Client: Which surface does this nanobody cover on its target, a heterokaryon incompatibility protein from Aspergillus subgen. Circumdati?

The target, possibly a single domain of the protein, is: MDLPRYRYEPLSEPSDIRVIELGTNKERIEAYISHVSISNSSFQALSYTWGNQEQANEAIILDEHGSSIGSIPLTKNLSDALGNLRDARELKSKVLWIDQICINQLDEKEKSHQAAMMKDIYSCAKQVITYLGPVVVPKEKR

The starting nanobody is: DVQLQASGGGSVQAGGSLRLSCVASQNTLEDMTVGWYRQVPGSQRERVALINGDFKLYAGSVEGRFTISRDNAKNSIYLQMNNLKPEDSAVYYCRARDDGIYWGQGTQVTVSS

In silico complex, binder last:
Amino acid sequence: MDLPRYRYEPLSEPSDIRVIELGTNKERIEAYISHVSISNSSFQALSYTWGNQEQANEAIILDEHGSSIGSIPLTKNLSDALGNLRDARELKSKVLWIDQICINQLDEKEKSHQAAMMKDIYSCAKQVITYLGPVVVPKEKR
Amino acid sequence: DVQLQASGGGSVQAGGSLRLSCVASQNTLEDMTVGWYRQVPGSQRERVALINGDFKLYAGSVEGRFTISRDNAKNSIYLQMNNLKPEDSAVYYCRARDDGIYWGQGTQVTVSS
């Protein structure tokens, strides 16, 4: 069966964000998406250059039973970053906020609201991970 | 394979508290993502809280009222539920995940007005 594009559920509260947890499958990028309150949850924010907007890969979104429920297109830079983060044994946990994935890019109202929140999101993150190519360098929270 | 045994459900009036416990059969919970999910009849299971490494995630609906914790010495995870509301009534399931996904049996929580 063809896997459809992931259909985002609306965020319920103004302070809600999405985070992802990377799966462990080394053959493809898999992720779980959660809705969380920015003030009540801990996560890492990924800082990276979007680069060429050309789609290079997909993240496969899994439900709580491990079944594939949709796909999210990824730019090449993000696909490379997620592959490296998934494979990095030095990072014990891969709970991430990533604008390309965690914001419903097809919802203009959500995009505007989340863009206005980005300072708060980065400030509330436990760490900011800066992707500089093959080497992932976690940035200390300011 | 990990076997999970959840307990601590029951009936309580609104504003009350309950503590759910989940004991794992193996000494490996420390390396797993662990969490609590809940389900009302006719709905999908909803993520309530989880621990992934050093990170704790909470659903917005339980913000500030629920606390997830892990005691590796007892091979257990807990959900402290305070200021309970009728909408918290559900069957609660614990879950552990590594390369596989393991569910506990449900425990019923009923909150009356």
């Amino acid at each position: 069966m063809d896997l459809p594009r992931y259909r985002y559920e609306p965020l319920s509260e103004p302070s809600d964000i999405r985070v992802i947890e990377l799966g462990t499958n080394k053959e493809r990028i898999e992720a779980y998406i959660s809705h969380v309150s920015i003030s009540n949850s801990s996560f890492q924010a990924l800082s990276y250059t979007w680069g060429n907007q050309e789609q290079a890969n997909e993240a496969i979104i899994l439900d709580e039973h491990g079944s594939s429920i949709g796909s999210i297109p990824l730019t090449k830079n993000l696909s490379d970053a997620l592959g490296n983060l998934r494979d990095a044994r030095e990072l014990k946990s891969k709970v991430l906020w990533i604008d390309q994935i965690c914001i419903n890019q097809l919802d203009e109202k959500e995009k505007s609201h989340q863009a206005a929140m980005m300072k708060d999101i980065y400030s509330c993150a436990k760490q900011v991970i800066t992707y500089l190519g093959p080497v992932v360098v976690p940035k200390e929270k300011r | 394979d990990v076997q999970l045994q959840a307990s601590g459900g029951g009936s309580v009036q609104a504003g009350g508290s309950l503590r759910l416990s989940c004991v794992a059969s193996q000494n490996t919970l420390e390396d797993m993502t662990v969490g609590w999910y809940r389900q009302v009849p006719g709905s999908q299971r909803e993520r309530v809280a989880l621990i992934n490494g050093d990170f704790k995630l909470y659903a917005g609906s339980v913000e500030g009222r629920f606390t997830i914790s892990r005691d590796n010495a007892k091979n257990s995870i807990y959900l402290q539920m305070n200021n309970l509301k009728p909408e918290d009534s559900a069957v609660y399931y614990c879950r552990a995940r590594d390369d596989g996904i393991y569910w506990g049996q449900g425990t019923q929580v009923t909150v009356s007005s």

Consultant: It covers several strands and neighboring loops, where a hydrophobic patch of target Val19, Val36 and Val95 lies among acidic Glu21, basic Lys126 and several serines. Target Glu64 and His65 meet the binder's framework and CDR3. Numbering is sequential along each chain, without an antibody scheme. All structures and binding outcomes here are computed rather than measured.

Client: What does Asn52Gln + Arg97Tyr + Ile101His do to the binder?

Consultant: Asn52 in CDR2 hydrogen-bonds to target Glu21 and Ser93 and touches Val95. In CDR3, Arg97 forms a salt bridge with target Glu21 and rests on Tyr32, while Ile101 meets target His65. The combination is predicted to be very harmful. No reliable complex emerges, and the blame cannot be divided.

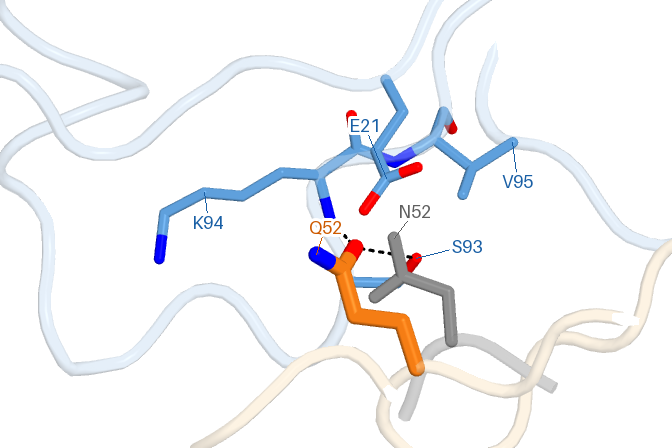
Asn52Gln near target Glu21, Ser93 and Val95, with the old side chain gray, the new one orange and target residues blue. These views use one predicted model apiece and draw its polar contacts as dashes; the text goes by what most predictions agree on, which may be fewer bonds.

Client: And Lys56Ile? This CDR2 lysine hydrogen-bonds through its backbone to target Ser42.

Consultant: That is expected to help, and the variant becomes the parent, the design on which further mutations are made. The backbone bonds persist, so contacts don't explain the gain. Perhaps β-branched isoleucine favors the extended backbone that makes them.

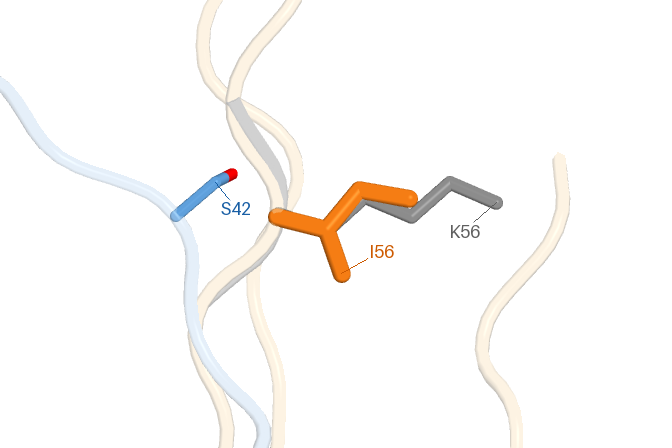
Lys56Ile beside target Ser42.

Client: What about Asn52Glu, where the parent's asparagine bonds to target Glu21 and touches Val95?

Consultant: It is expected to hurt badly, leaving no dependable binding mode. In this parent, an acid may be hard to accommodate so near target Glu21.

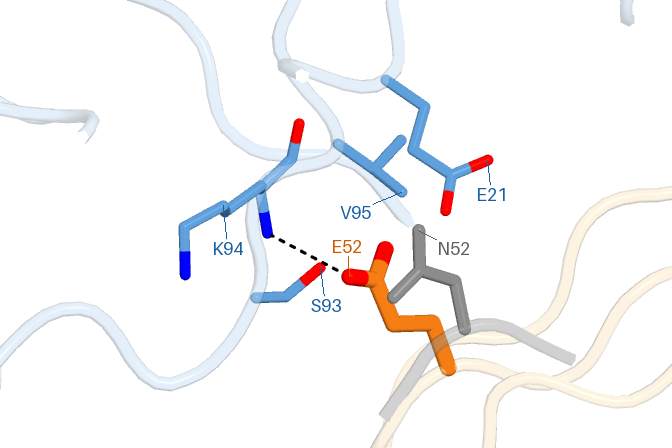
Asn52Glu among target Glu21, Ser93, Lys94 and Val95.

Client: How does Leu50Phe + Asn52Tyr + Tyr58Leu fare?

Consultant: All sit in CDR2. Leu50, like Asn52, contacts target Glu21, while Tyr58 lies against target Asn40 and makes backbone bonds to Ser37 and Ser41. The set is predicted to be strongly harmful, with no convincing complex. The added rings together may crowd the interface, though no mutation is isolated.

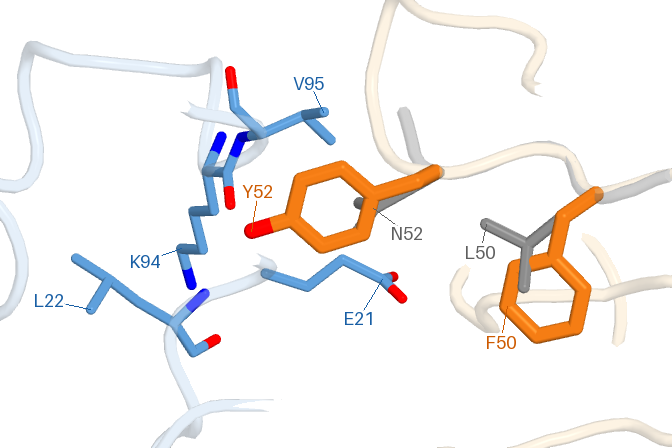
Asn52Tyr and Leu50Phe, overlaid on the parent's pose, near target Glu21 and Val95.

Client: Asp99 in CDR3 hydrogen-bonds to target Thr24. What of Asp99Glu?

Consultant: It is predicted to be harmless but brings no gain, so the parent stays. Glutamate only grazes Thr24, suggesting that this bond contributes little.

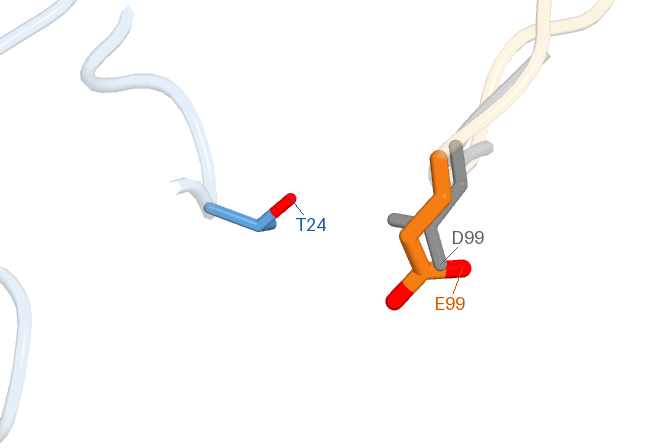
Asp99Glu beside target Thr24.

Client: And Phe55Asn + Leu57Phe + Asp99Tyr?

Consultant: In CDR2, Phe55 spreads across target Ser42, Phe43, Gln44, Ser93, Val95 and Lys126, and Leu57 covers the valine patch. Replacing them along with Asp99 is expected to hurt greatly. The binder's placement becomes uncertain, plausibly because its hydrophobic fit is disturbed.

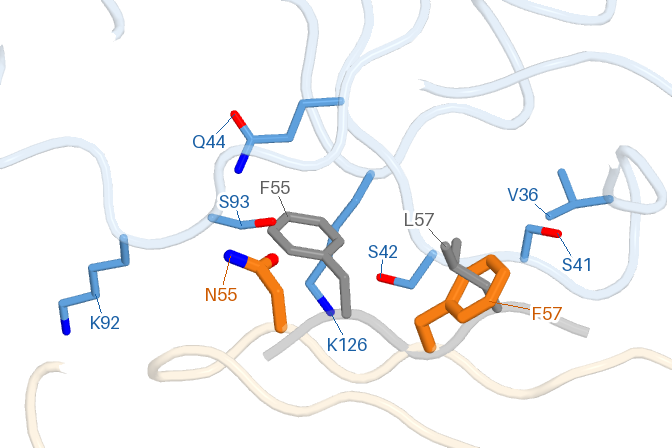
Phe55Asn and Leu57Phe near target Val36, Ser42, Ser93 and Lys126.

Client: Asp54 in CDR2 bonds to target Lys126 through its backbone. Does Asp54Gly matter?

Consultant: It is predicted to be very harmful. That bond survives, and binder Glu63 loses its packing against target Ser37, which hardly explains so large an effect. Glycine may make the loop too flexible.

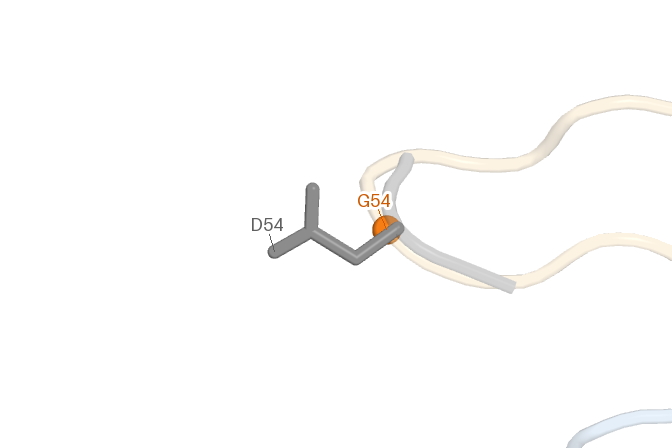
Asp54Gly, with no target residue close enough to draw.

Client: What if Asn52Gly removes the side chain facing target Glu21 and Val95?

Consultant: That is expected to hurt severely. No trustworthy complex remains, possibly because glycine supplies neither the hydrogen bond nor the packing.

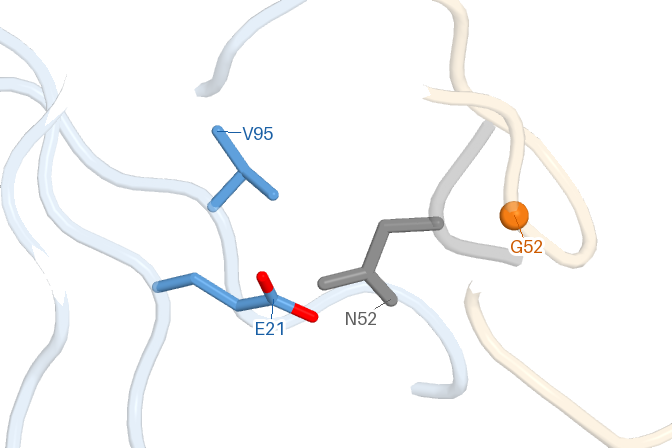
Asn52Gly near target Glu21 and Val95.

Client: And Ile101Ser, where isoleucine leans on target His65?

Consultant: This is predicted to be highly harmful, and the binder finds no clear position. Small, polar serine probably cannot cover the histidine ring as isoleucine does.

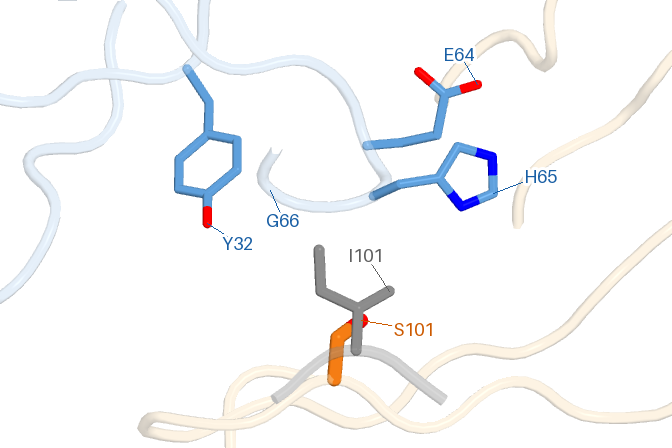
Ile101Ser near target Tyr32, Glu64 and His65.

Client: What happens with Ile56Ser + Tyr58His + Arg97His?

Consultant: Binder Ile56 and Tyr58 run along the target between Ser37 and Ser42, and Arg97 pairs with target Glu21. Together the mutations are expected to hurt considerably. No reliable arrangement appears, perhaps because backbone pairing and charge pairing both weaken.

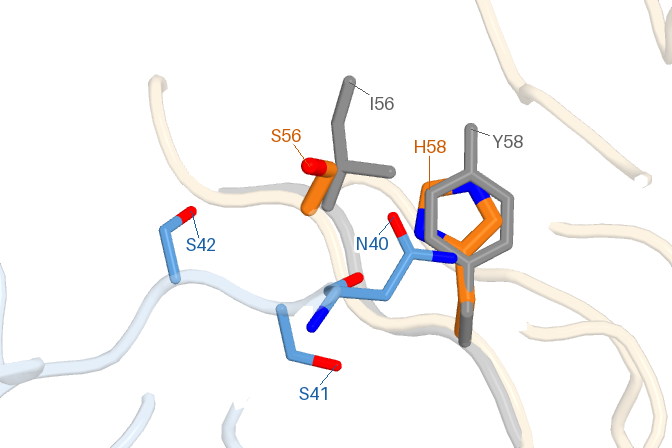
Tyr58His and Ile56Ser along target Asn40, Ser41 and Ser42.

Client: And Leu57Ala + Tyr58Leu + Arg97Glu? The old residues meet the target's valine patch, Asn40 and Glu21, respectively.

Consultant: The variant is predicted to be very harmful. It docks differently, with Leu58 bonding backbone to backbone with target Val128, Ala57 brushing target Leu91, and Glu97 near like-charged target Glu90. Lost hydrophobic bulk and reversed charge may disfavor the original site.

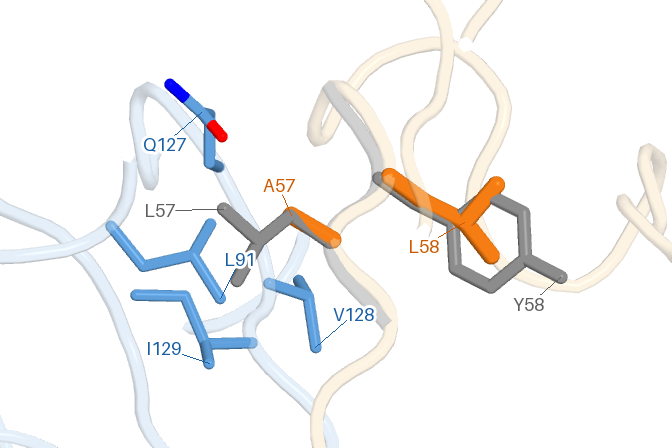
Leu57Ala and Tyr58Leu near target Leu91 and Val128, with the parent overlaid on the new pose.

Client: How does Asn52His do, replacing the asparagine that meets target Glu21 and Val95?

Consultant: Histidine is expected to hurt a great deal, and the complex becomes poorly defined. Its rigid ring may be unable to reproduce asparagine's hydrogen bond in the space available.

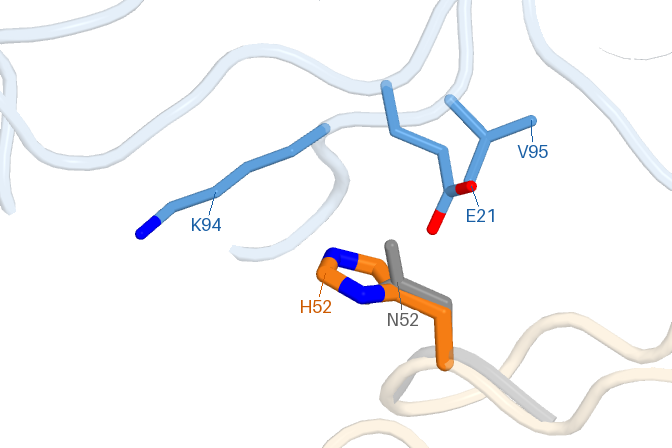
Asn52His, overlaid on the parent's pose, near target Glu21, Lys94 and Val95.

Client: What about Thr33Val + Asn52Glu + Phe55Ser?

Consultant: Thr33 in CDR1 skims target Glu21, Asn52 bonds to it, and Phe55 lies between the target's Ser42 and Ser93 loops. This combination is predicted to be helpful and becomes the parent.

Val33 still only skims Glu21. Glu52 sits near that like charge but hydrogen-bonds to the backbone of target Lys94. Ser55 bonds to target Ser93 and Lys126, and binder Asp54 gains a salt bridge to Lys126. Since Asn52Glu alone is expected to hurt, context matters: the smaller residue at 55 may let glutamate settle, but no single mutation can take the credit.

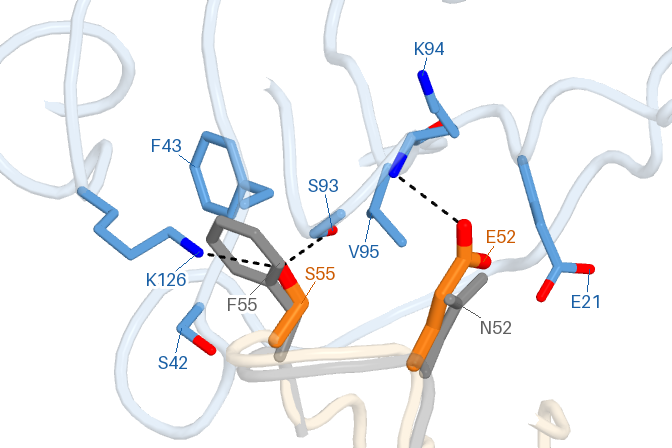
Phe55Ser and Asn52Glu among target Glu21, Ser93, Lys94, Val95 and Lys126.

Client: What does Ile56Gly do, given isoleucine's backbone bonds to target Ser42?

Consultant: It is predicted to be strongly harmful. Only the backbone-to-backbone bond with Ser42 remains, while binder Asp54 and Ser55 lose hydrogen bonds to target Lys126 and Ser93, respectively. This fits the idea that isoleucine holds CDR2 in shape and glycine loosens it.

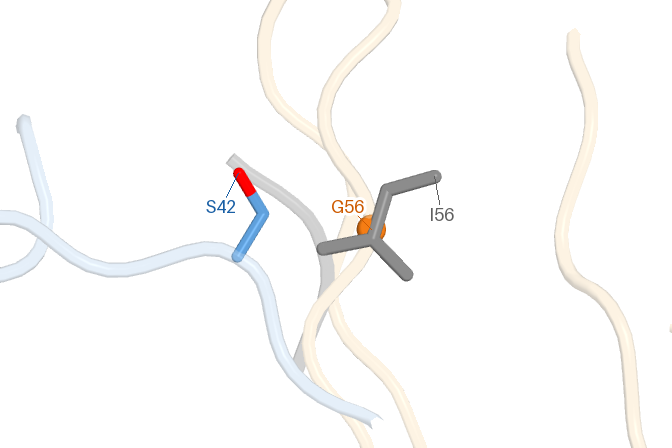
Ile56Gly beside target Ser42.

Client: And Val33Phe, where valine just reaches target Glu21?

Consultant: That is expected to hurt. The ring presses against Glu21, and binder Glu52 gains bonds to target Ser93 but gives up packing against Lys94 and Val95. The extra bulk may push Glu52 out of its preferred place.

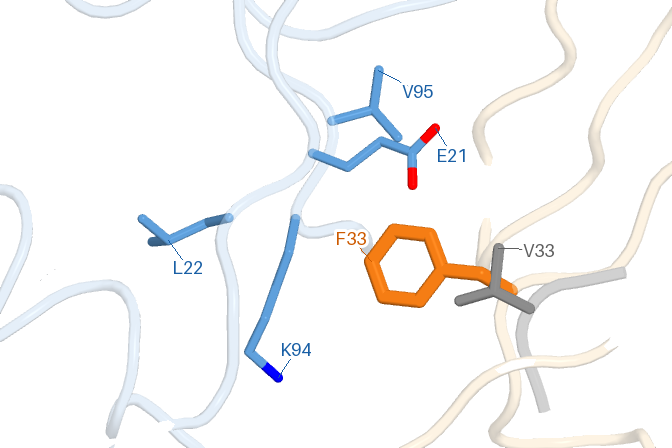
Val33Phe near target Glu21, Leu22, Lys94 and Val95.

Client: Binder Arg97 pairs with target Glu21 and lies on Tyr32. What about Arg97Leu?

Consultant: Leucine is predicted to be very harmful, with no credible docking. It cannot form the salt bridge, which suggests that arginine's charge and reach both matter here.

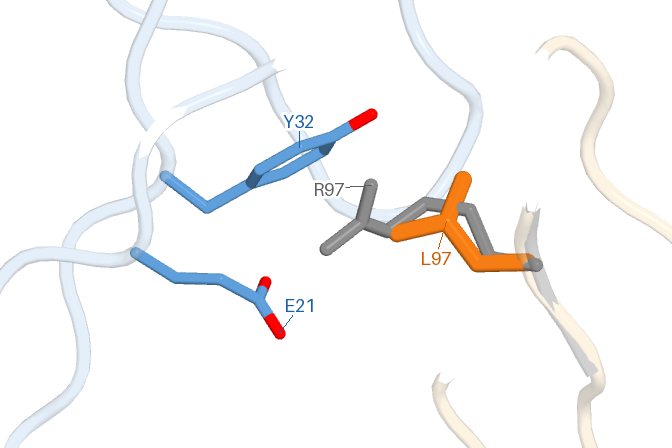
Arg97Leu, overlaid on the parent's pose, near target Glu21 and Tyr32.

Client: How does Leu50Tyr fare? In this parent, the leucine only brushes target Glu21.

Consultant: It is expected to help, and this variant becomes the parent. Tyrosine lies against target Ser34 and hydrogen-bonds to it. Target Glu21 gains a salt bridge from framework Arg47 and closer contact with binder Val33, and the charge of binder Glu52 no longer crowds it. The gain probably reflects both the new bond and better-placed charges.

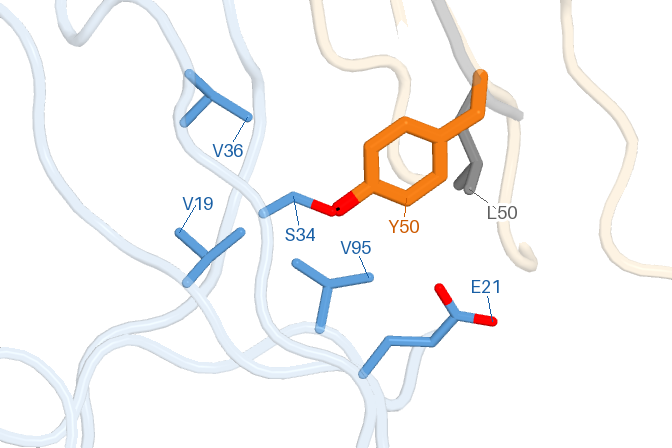
Leu50Tyr near target Val19, Glu21, Ser34 and Val36.

Client: And Tyr50His, at that contact with target Ser34?

Consultant: This is predicted to be highly harmful. Histidine misses Ser34 and scarcely reaches target Glu21, whose charge again lies close to that of binder Glu52. Glu52 also loses a hydrogen bond to target Ser93. The smaller ring seems too short to do tyrosine's job.

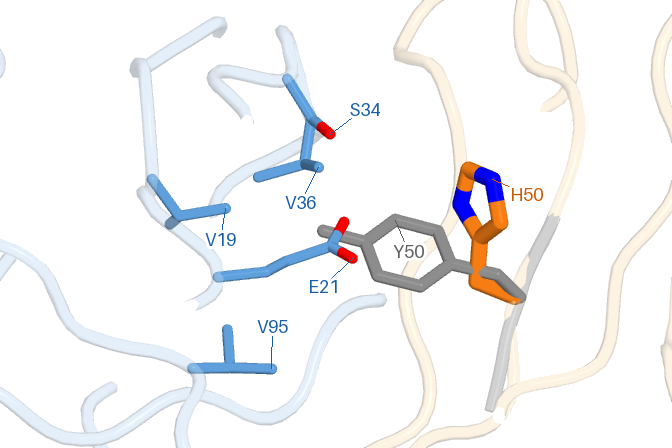
Tyr50His near target Val19, Glu21, Ser34 and Val36.

Client: Which design comes out best overall?

Consultant: The one carrying Thr33Val + Leu50Tyr + Asn52Glu + Phe55Ser + Lys56Ile. It is predicted to bind far better than the starting nanobody, and its interface is modeled with confidence.

Its sequence is: DVQLQASGGGSVQAGGSLRLSCVASQNTLEDMVVGWYRQVPGSQRERVAYIEGDSILYAGSVEGRFTISRDNAKNSIYLQMNNLKPEDSAVYYCRARDDGIYWGQGTQVTVSS

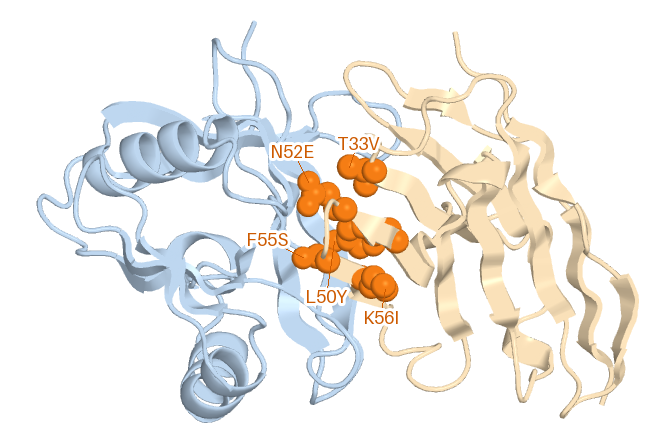
The final complex, with the target pale blue, the binder pale orange and side chains that differ from the start as orange spheres.

Client: What does this target want from a binder?

Consultant: The predictions favor a firmly shaped CDR2 whose backbone pairs with the target between Ser37 and Ser42, using β-branched Ile56 and aromatic Tyr58, with aliphatic Leu57 against target Val36 and Val95. They favor Asp54 near target Lys126 and a long, hydrogen-bonding ring at 50 to reach target Ser34. Glu52 is favored in company with small, polar Ser55 and compact Val33. In CDR3, they favor positive Arg97 opposite target Glu21 and hydrophobic Ile101 on target His65, while position 99 accepts either acid.

They disfavor glycine at 52, 54 or 56, phenylalanine at 33, histidine at 50, serine at 101 and loss of the arginine at 97. Every lone replacement tried for Asn52 is expected to hurt, so that position is best considered together with its neighbors.